Side-chain replacements in a minibinder against a DUF2007 protein

A phenylalanine in a loop, just ahead of two consecutive prolines, marks one end of a binding site on the target, a DUF2007 domain-containing protein from Bacteroidota. From there the site runs along a helix of mixed nonpolar and acidic residues, and it also takes in a second loop and the end of the chain. All structures and binding outcomes described here were predicted by computer, and none was measured.

Target sequence: MNGWTVVYSDGFPPAVELRRAVLEEHGIPAVVLNKRDSSYLFGFVELLVQEEDTLRAESLIADASLD

Starting binder, 94 residues: GEELAERILEAVRRGPEGQREATEAARRIVEKAAEEFGMGAAYQALLEMLDIEKVARMYEEAAKKGEIEDVVEYVRFVIESAHKLAEKLRRARQ

Predicted complex (target, then binder):
Amino acid sequence: MNGWTVVYSDGFPPAVELRRAVLEEHGIPAVVLNKRDSSYLFGFVELLVQEEDTLRAESLIADASLD
Amino acid sequence: GEELAERILEAVRRGPEGQREATEAARRIVEKAAEEFGMGAAYQALLEMLDIEKVARMYEEAAKKGEIEDVVEYVRFVIESAHKLAEKLRRARQ
Repeated sequence: MNGWTVVYSDGFPPAVELRRAVLEEHGIPAVVLNKRDSSYLFGFVELLVQEEDTLRAESLIADASLD
Repeated sequence: GEELAERILEAVRRGPEGQREATEAARRIVEKAAEEFGMGAAYQALLEMLDIEKVARMYEEAAKKGEIEDVVEYVRFVIESAHKLAEKLRRARQ
């Protein structure tokens, strides 16, 4: 997607969706790109934000990785 | 962690009724956290991951493949995520 960059990817779709929700709570629009051939539990899922939000998004995603 | 997974497995072994009970219990955990900290997008996403019919279909598909434990791990992930989010929000209030 033009003007959008990947800030997180995971083979476990729920992990990506949770991080999308965290970004949205902080006012960062985010898009989940779910690559085909995945199940509910496994796949190649990417989380994208607009380029200007990259650093904020990466910081929030790092904080979401508790423990 | 491992104790939670074993409790979910015990319910799941009772068949579809136990599977539904475990999902409902997980939903109550998330709902209680949302009552304390406010329903935000993160808690709403966790509840959507625990949609009763969605998880029931996940168990049906997993049973065909001998992969029931994968769905147990999914439910465990949602519960642990709710607890981690609650802990993070609790710290932010201090």

The binder faced the target with helices 3, 4 and 5. Each variant was made from the running best, initially this starting design, and compared with it.

The first replacement, M49L, was in binder helix 3, where Met49 lay against Pro14, Glu17 and Leu18 of the target. Predicted binding was reduced, and the variant could not be placed on the target with confidence. Leucine is also nonpolar, but it is shorter and branched, so it probably could not follow methionine's path across the target helix.

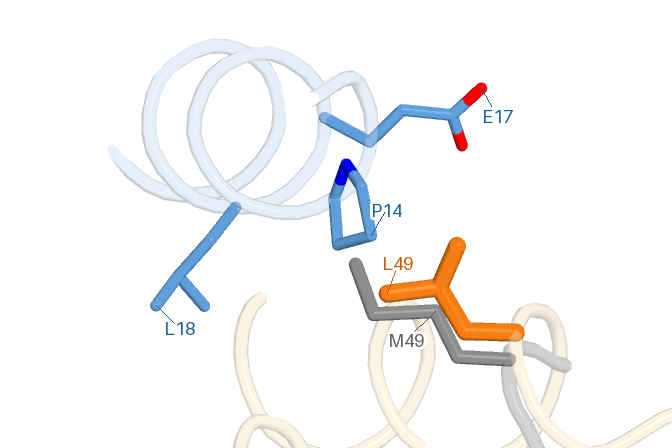
M49L beside target Pro14, Glu17 and Leu18, with the old side chain in gray, the new one in orange and the target's residues in blue. Here and below, any dashes link polar atoms that lie close in one sampled model; the description keeps to bonds found in a majority of the models.

R57W/K84M changed Arg57 in binder helix 4, which had no consistent target contact, and Lys84 in helix 5, which rested on target Leu66. The pair came out behind in the prediction, with no reliable binding geometry. Losing positive charge may be unfavorable against this acidic target, but the effects of the two replacements cannot be separated.

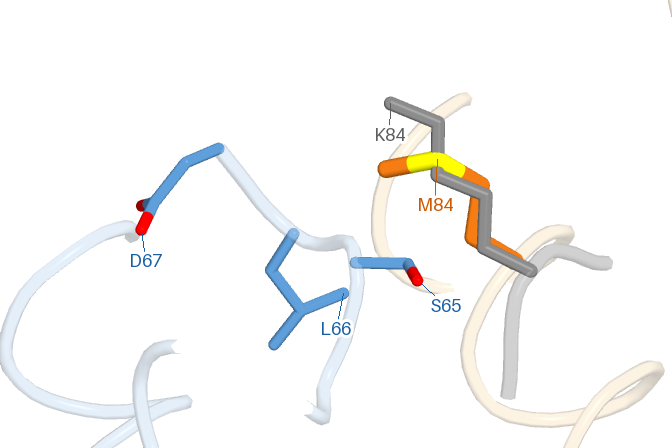
K84M with target Ser65, Leu66 and Asp67.

K54M replaced a lysine in binder helix 4 that made no lasting contact with the target at this stage. The variant was a poorer predicted binder, and its position on the target was uncertain. It too gave up a positive charge, although the contacts do not explain the result.

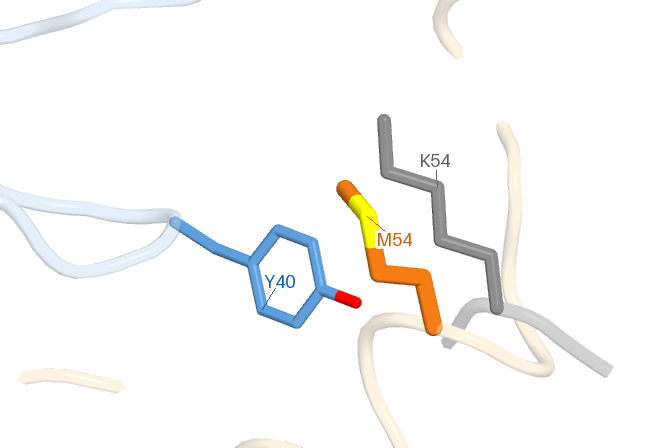
K54M laid onto the earlier design's pose, with target Tyr40.

M49I put isoleucine in place of the binder methionine that spanned target Pro14, Glu17 and Leu18. The predicted effect was negative, and no dependable pose emerged. Isoleucine branches right next to the backbone and, like leucine, may lack the reach and flexibility of methionine.

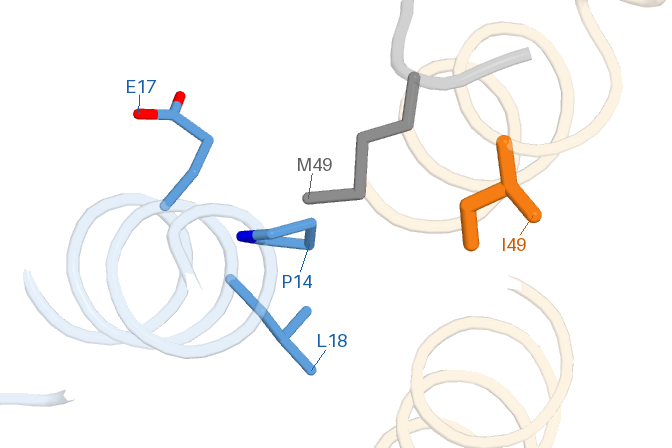
M49I superimposed on the earlier design's pose, with target Pro14, Glu17 and Leu18.

A41P altered a residue early in binder helix 3, where Ala41 touched target Glu25 and hydrogen-bonded to it through the backbone. Predicted binding was improved, and the variant became the running best. Pro41 lost the hydrogen bond but nestled against target Ala21, Glu24 and Glu25, while binder Lys88 gained contact with target Ala64. Proline has no backbone amide hydrogen to donate, but it is often well tolerated at the start of a helix. Its broader contact and stiffer backbone may have outweighed the lost bond.

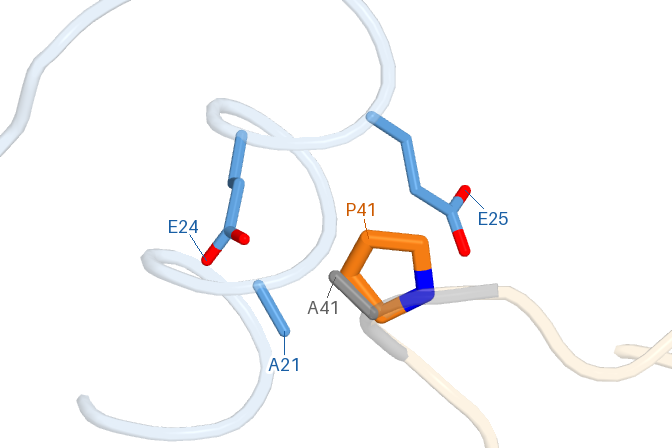
A41P with target Ala21, Glu24 and Glu25.

One turn along the same binder helix, A45E replaced an alanine that only grazed target Glu17 and Ala21. It was predicted to be strongly deleterious, and the complex could not be modelled with confidence. A glutamate here would probably crowd the target helix and bring a negative charge close to that of target Glu17.

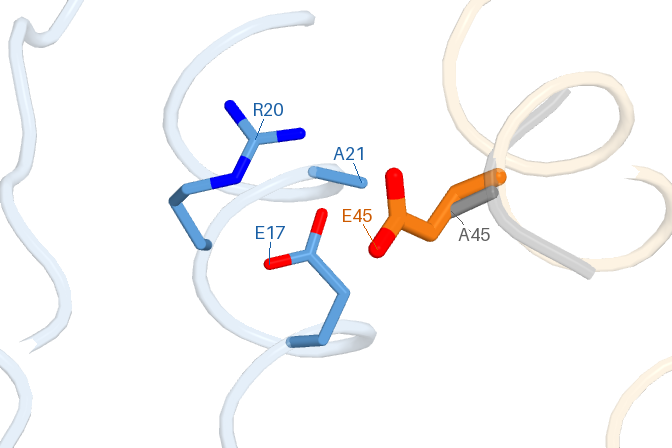
A45E laid onto the earlier design's pose, with target Glu17, Arg20 and Ala21.

L89R exchanged a leucine in binder helix 5 that had no regular partner on the target. This variant came out far ahead in the prediction and became the running best, now carrying A41P/L89R. Arg89 formed a salt bridge with target Glu25, while the contact between binder Lys88 and target Ala64 disappeared. The likely reason for the gain is that arginine's long, positively charged side chain could reach and pair with a carboxylate to which leucine offered nothing.

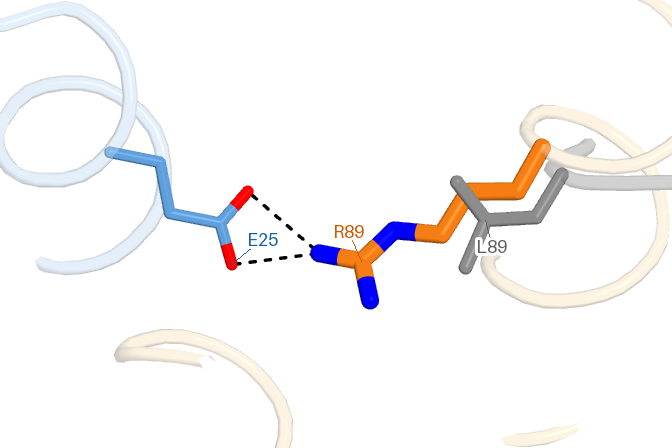
L89R with target Glu25.

F77D/L85Y combined two replacements in binder helix 5. In the running best, Phe77 lay across target Phe12, Pro14, Ala15 and Leu18, whereas Leu85 just brushed target Leu18. Predicted binding was greatly reduced, leaving no trustworthy pose. Burying a charged aspartate against a nonpolar patch would be costly, and tyrosine might be too bulky for its position, but this variant cannot apportion the loss between them.

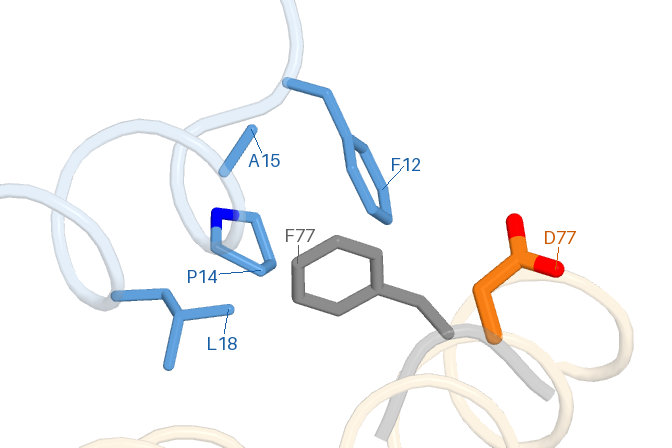
F77D with target Phe12, Pro14, Ala15 and Leu18.

In binder helix 3, A42Y replaced an alanine whose backbone formed a hydrogen bond with target Glu25. The predicted effect was strongly negative, and the binder had no well-defined placement. With the backbone so close to the target, there was probably too little room for a tyrosine ring.

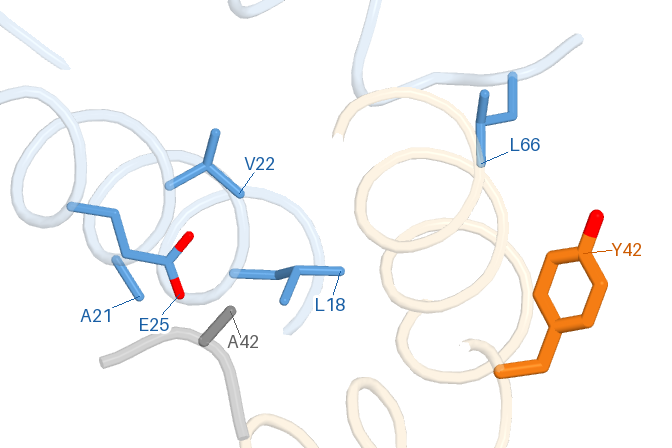
A42Y overlaid on the earlier design's pose, with target Leu18, Ala21, Val22, Glu25 and Leu66.

F77Q changed only the binder phenylalanine that covered target Phe12, Pro14, Ala15 and Leu18. The result was a far poorer predicted binder whose contacts could not be assigned reliably. Glutamine is uncharged, so a large loss at this position did not require a negative charge. Removing the broad nonpolar face of the ring appears to have been enough.

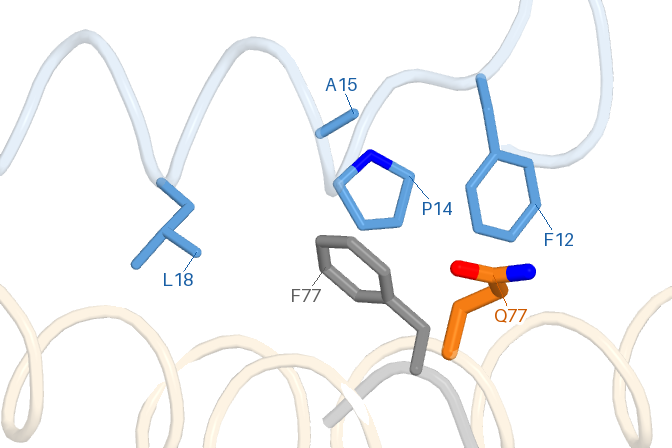
F77Q with target Phe12, Pro14, Ala15 and Leu18.

M49N placed asparagine where binder Met49 met target Pro14, Glu17 and Leu18. It came out far behind in the prediction. Asn49 kept only a faint contact with target Glu17, and a new contact between binder Glu67 and target Phe42 did not make up the difference. The short, polar side chain presumably left the target's proline and leucine less well covered.

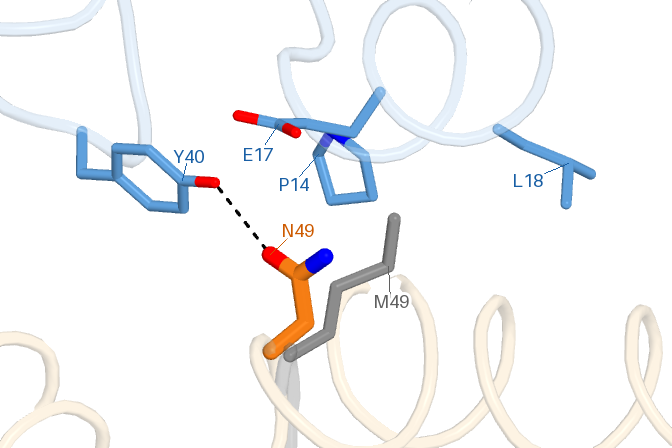
M49N with target Pro14, Glu17, Leu18 and Tyr40.

L85A shortened the leucine in binder helix 5 that lightly touched target Leu18. Predicted binding was sharply reduced, and no convincing arrangement of the two proteins was found. So slight a contact does not account for so large a loss. Binder Leu85 may fill space that holds its own helix and the neighboring interface residues in position.

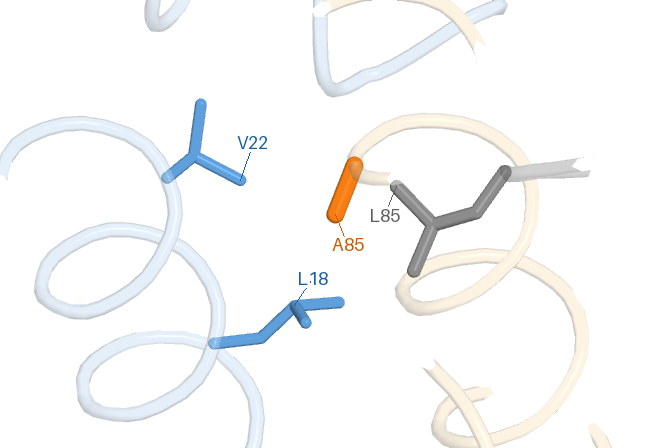
L85A laid onto the earlier design's pose, with target Leu18 and Val22.

F77I substituted isoleucine for the binder ring resting on target Phe12, Pro14, Ala15 and Leu18. The replacement was predicted to be highly deleterious and left the pose unresolved. Together with the polar replacements at this position, it suggests that shape matters as well as nonpolar character. A flat aromatic ring can lie against proline and phenylalanine in a way that a compact, branched side chain cannot.

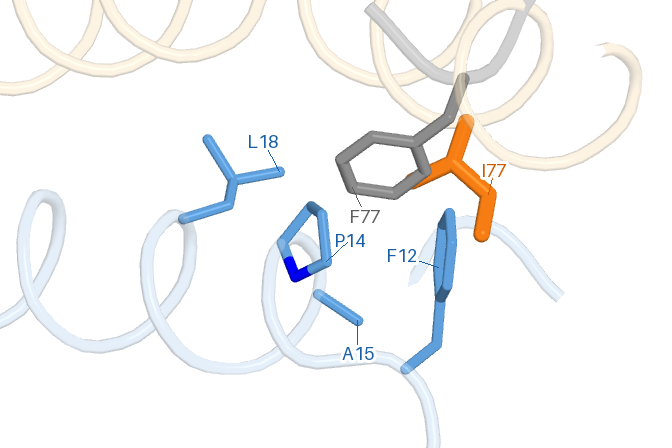
F77I with target Phe12, Pro14, Ala15 and Leu18.

L46F introduced a ring in binder helix 3, at a leucine that sat against target Leu18. This was a much poorer predicted binder, without a credible pose. The two leucines may already have fitted closely, leaving no space for a larger and more rigid side chain.

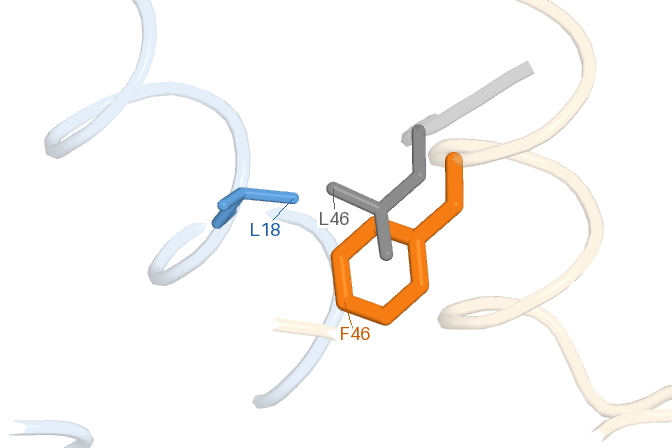
L46F with target Leu18.

L85M put methionine at the binder position where leucine skimmed target Leu18. Predicted binding was essentially unchanged, and the running best kept Leu85. Met85 made the same marginal contact. Set beside the alanine variant, this suggests that the position needs nonpolar volume close to that of leucine but allows some freedom in shape.

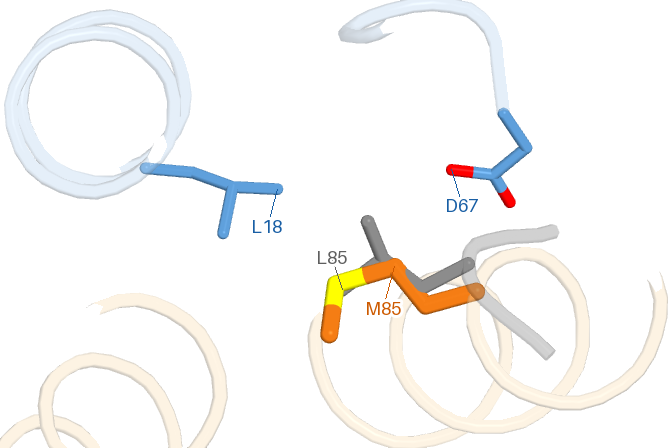
L85M with target Leu18 and Asp67.

E73Y/K88S changed two residues of binder helix 5: Glu73, which had no persistent target contact, and Lys88, which by now formed a salt bridge with target Asp63. The predicted effect was positive, and both replacements joined the running best. Tyr73 leaned on target Phe12, while Ser88 only just reached target Asp63 and Ala64. Elsewhere, binder Leu85 gained contact with target Leu66, and binder Phe77 lost its contact with target Leu18. The new aromatic pairing and the removal of a negative charge may have outweighed the lost salt bridge, but neither replacement was tested alone.

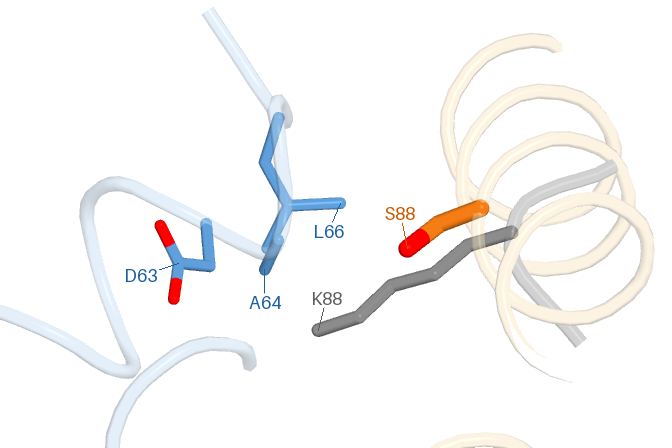
K88S with target Asp63, Ala64 and Leu66.

M49I was then made in this new background, where binder Met49 still touched target Pro14, Glu17 and Leu18. The variant came out behind in the prediction. Of those partners, Ile49 retained only Pro14, although binder Tyr74 gained contact with target Phe12 and binder Phe77 regained target Leu18. The smaller footprint of isoleucine supports the inference that methionine's reach matters here.

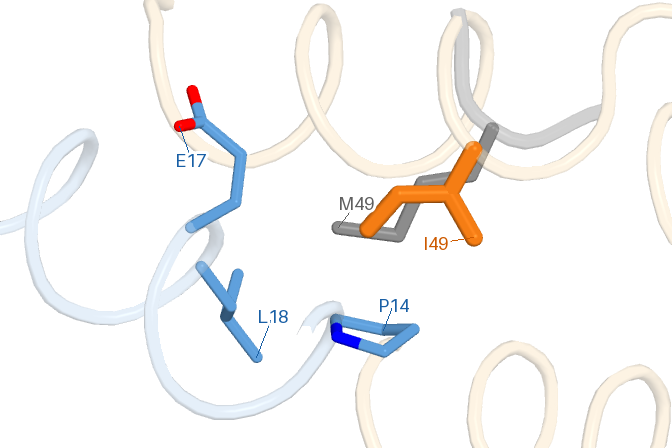
M49I in the later background, with target Pro14, Glu17 and Leu18.

A42S added a hydroxyl to binder Ala42, which now made glancing contact with target Leu18, Ala21, Val22 and Glu25. The replacement was predicted to be about neutral and was not carried forward. Ser42 formed a hydrogen bond with target Glu25. Serine was apparently small enough to fit where tyrosine was not, but its bond may only have repaid the cost of taking polar groups out of water.

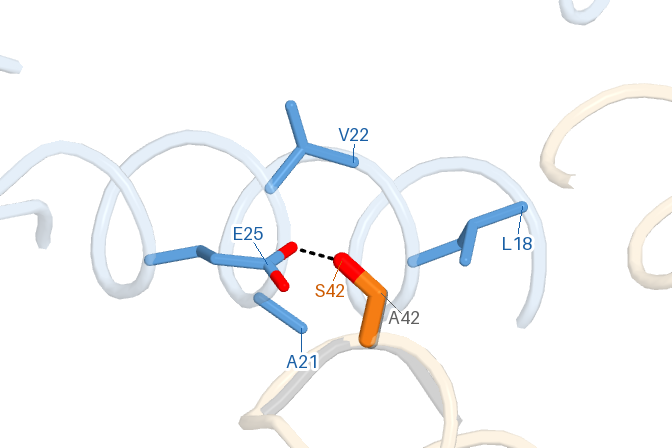
A42S with target Leu18, Ala21, Val22 and Glu25.

The best design overall carried A41P/E73Y/K88S/L89R. It was a far better predicted binder than the starting design, and its interface was modelled with confidence.

Final binder sequence: GEELAERILEAVRRGPEGQREATEAARRIVEKAAEEFGMGPAYQALLEMLDIEKVARMYEEAAKKGEIEDVVYYVRFVIESAHKLAESRRRARQ

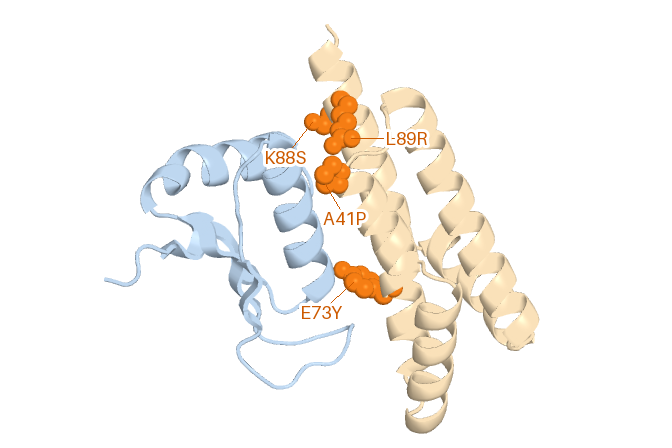
The whole final complex, with the target in pale blue, the binder in pale orange and the side chains that differ from the start as orange spheres.

Against this target, the predictions favor a closely fitted nonpolar center over target Phe12, Pro14, Ala15 and Leu18. The binder supplied it with an aromatic ring at position 77, a long, unbranched methionine at 49 and a leucine at 46, and every replacement tried at these positions reduced predicted binding, even the nonpolar ones. Binder position 85 appears to need a medium-sized nonpolar residue, either leucine or methionine. Where binder helix 3 runs close to the target, small side chains are favored: alanine or serine at 42, and alanine at 45.

Around that center, the predictions favor engaging target Glu25 with an arginine at binder position 89 and a proline at 41. Binder Tyr73 against target Phe12 is supported only in combination with Ser88. In the final model, binder Lys54 and Met58 also lay against target Tyr40, binder Met58 and Tyr74 met target Leu41, and binder Lys84 hydrogen-bonded to the backbone of target Leu66 and Asp67, although binder positions 58 and 74 were never varied. The changes to avoid in the binder, as far as the predictions go, are aromatic bulk at 42 or 46, an acidic residue at 45, a shorter side chain at 49, alanine at 85, loss of the ring at 77, and nonpolar replacement of Lys54 or of Arg57 and Lys84 together.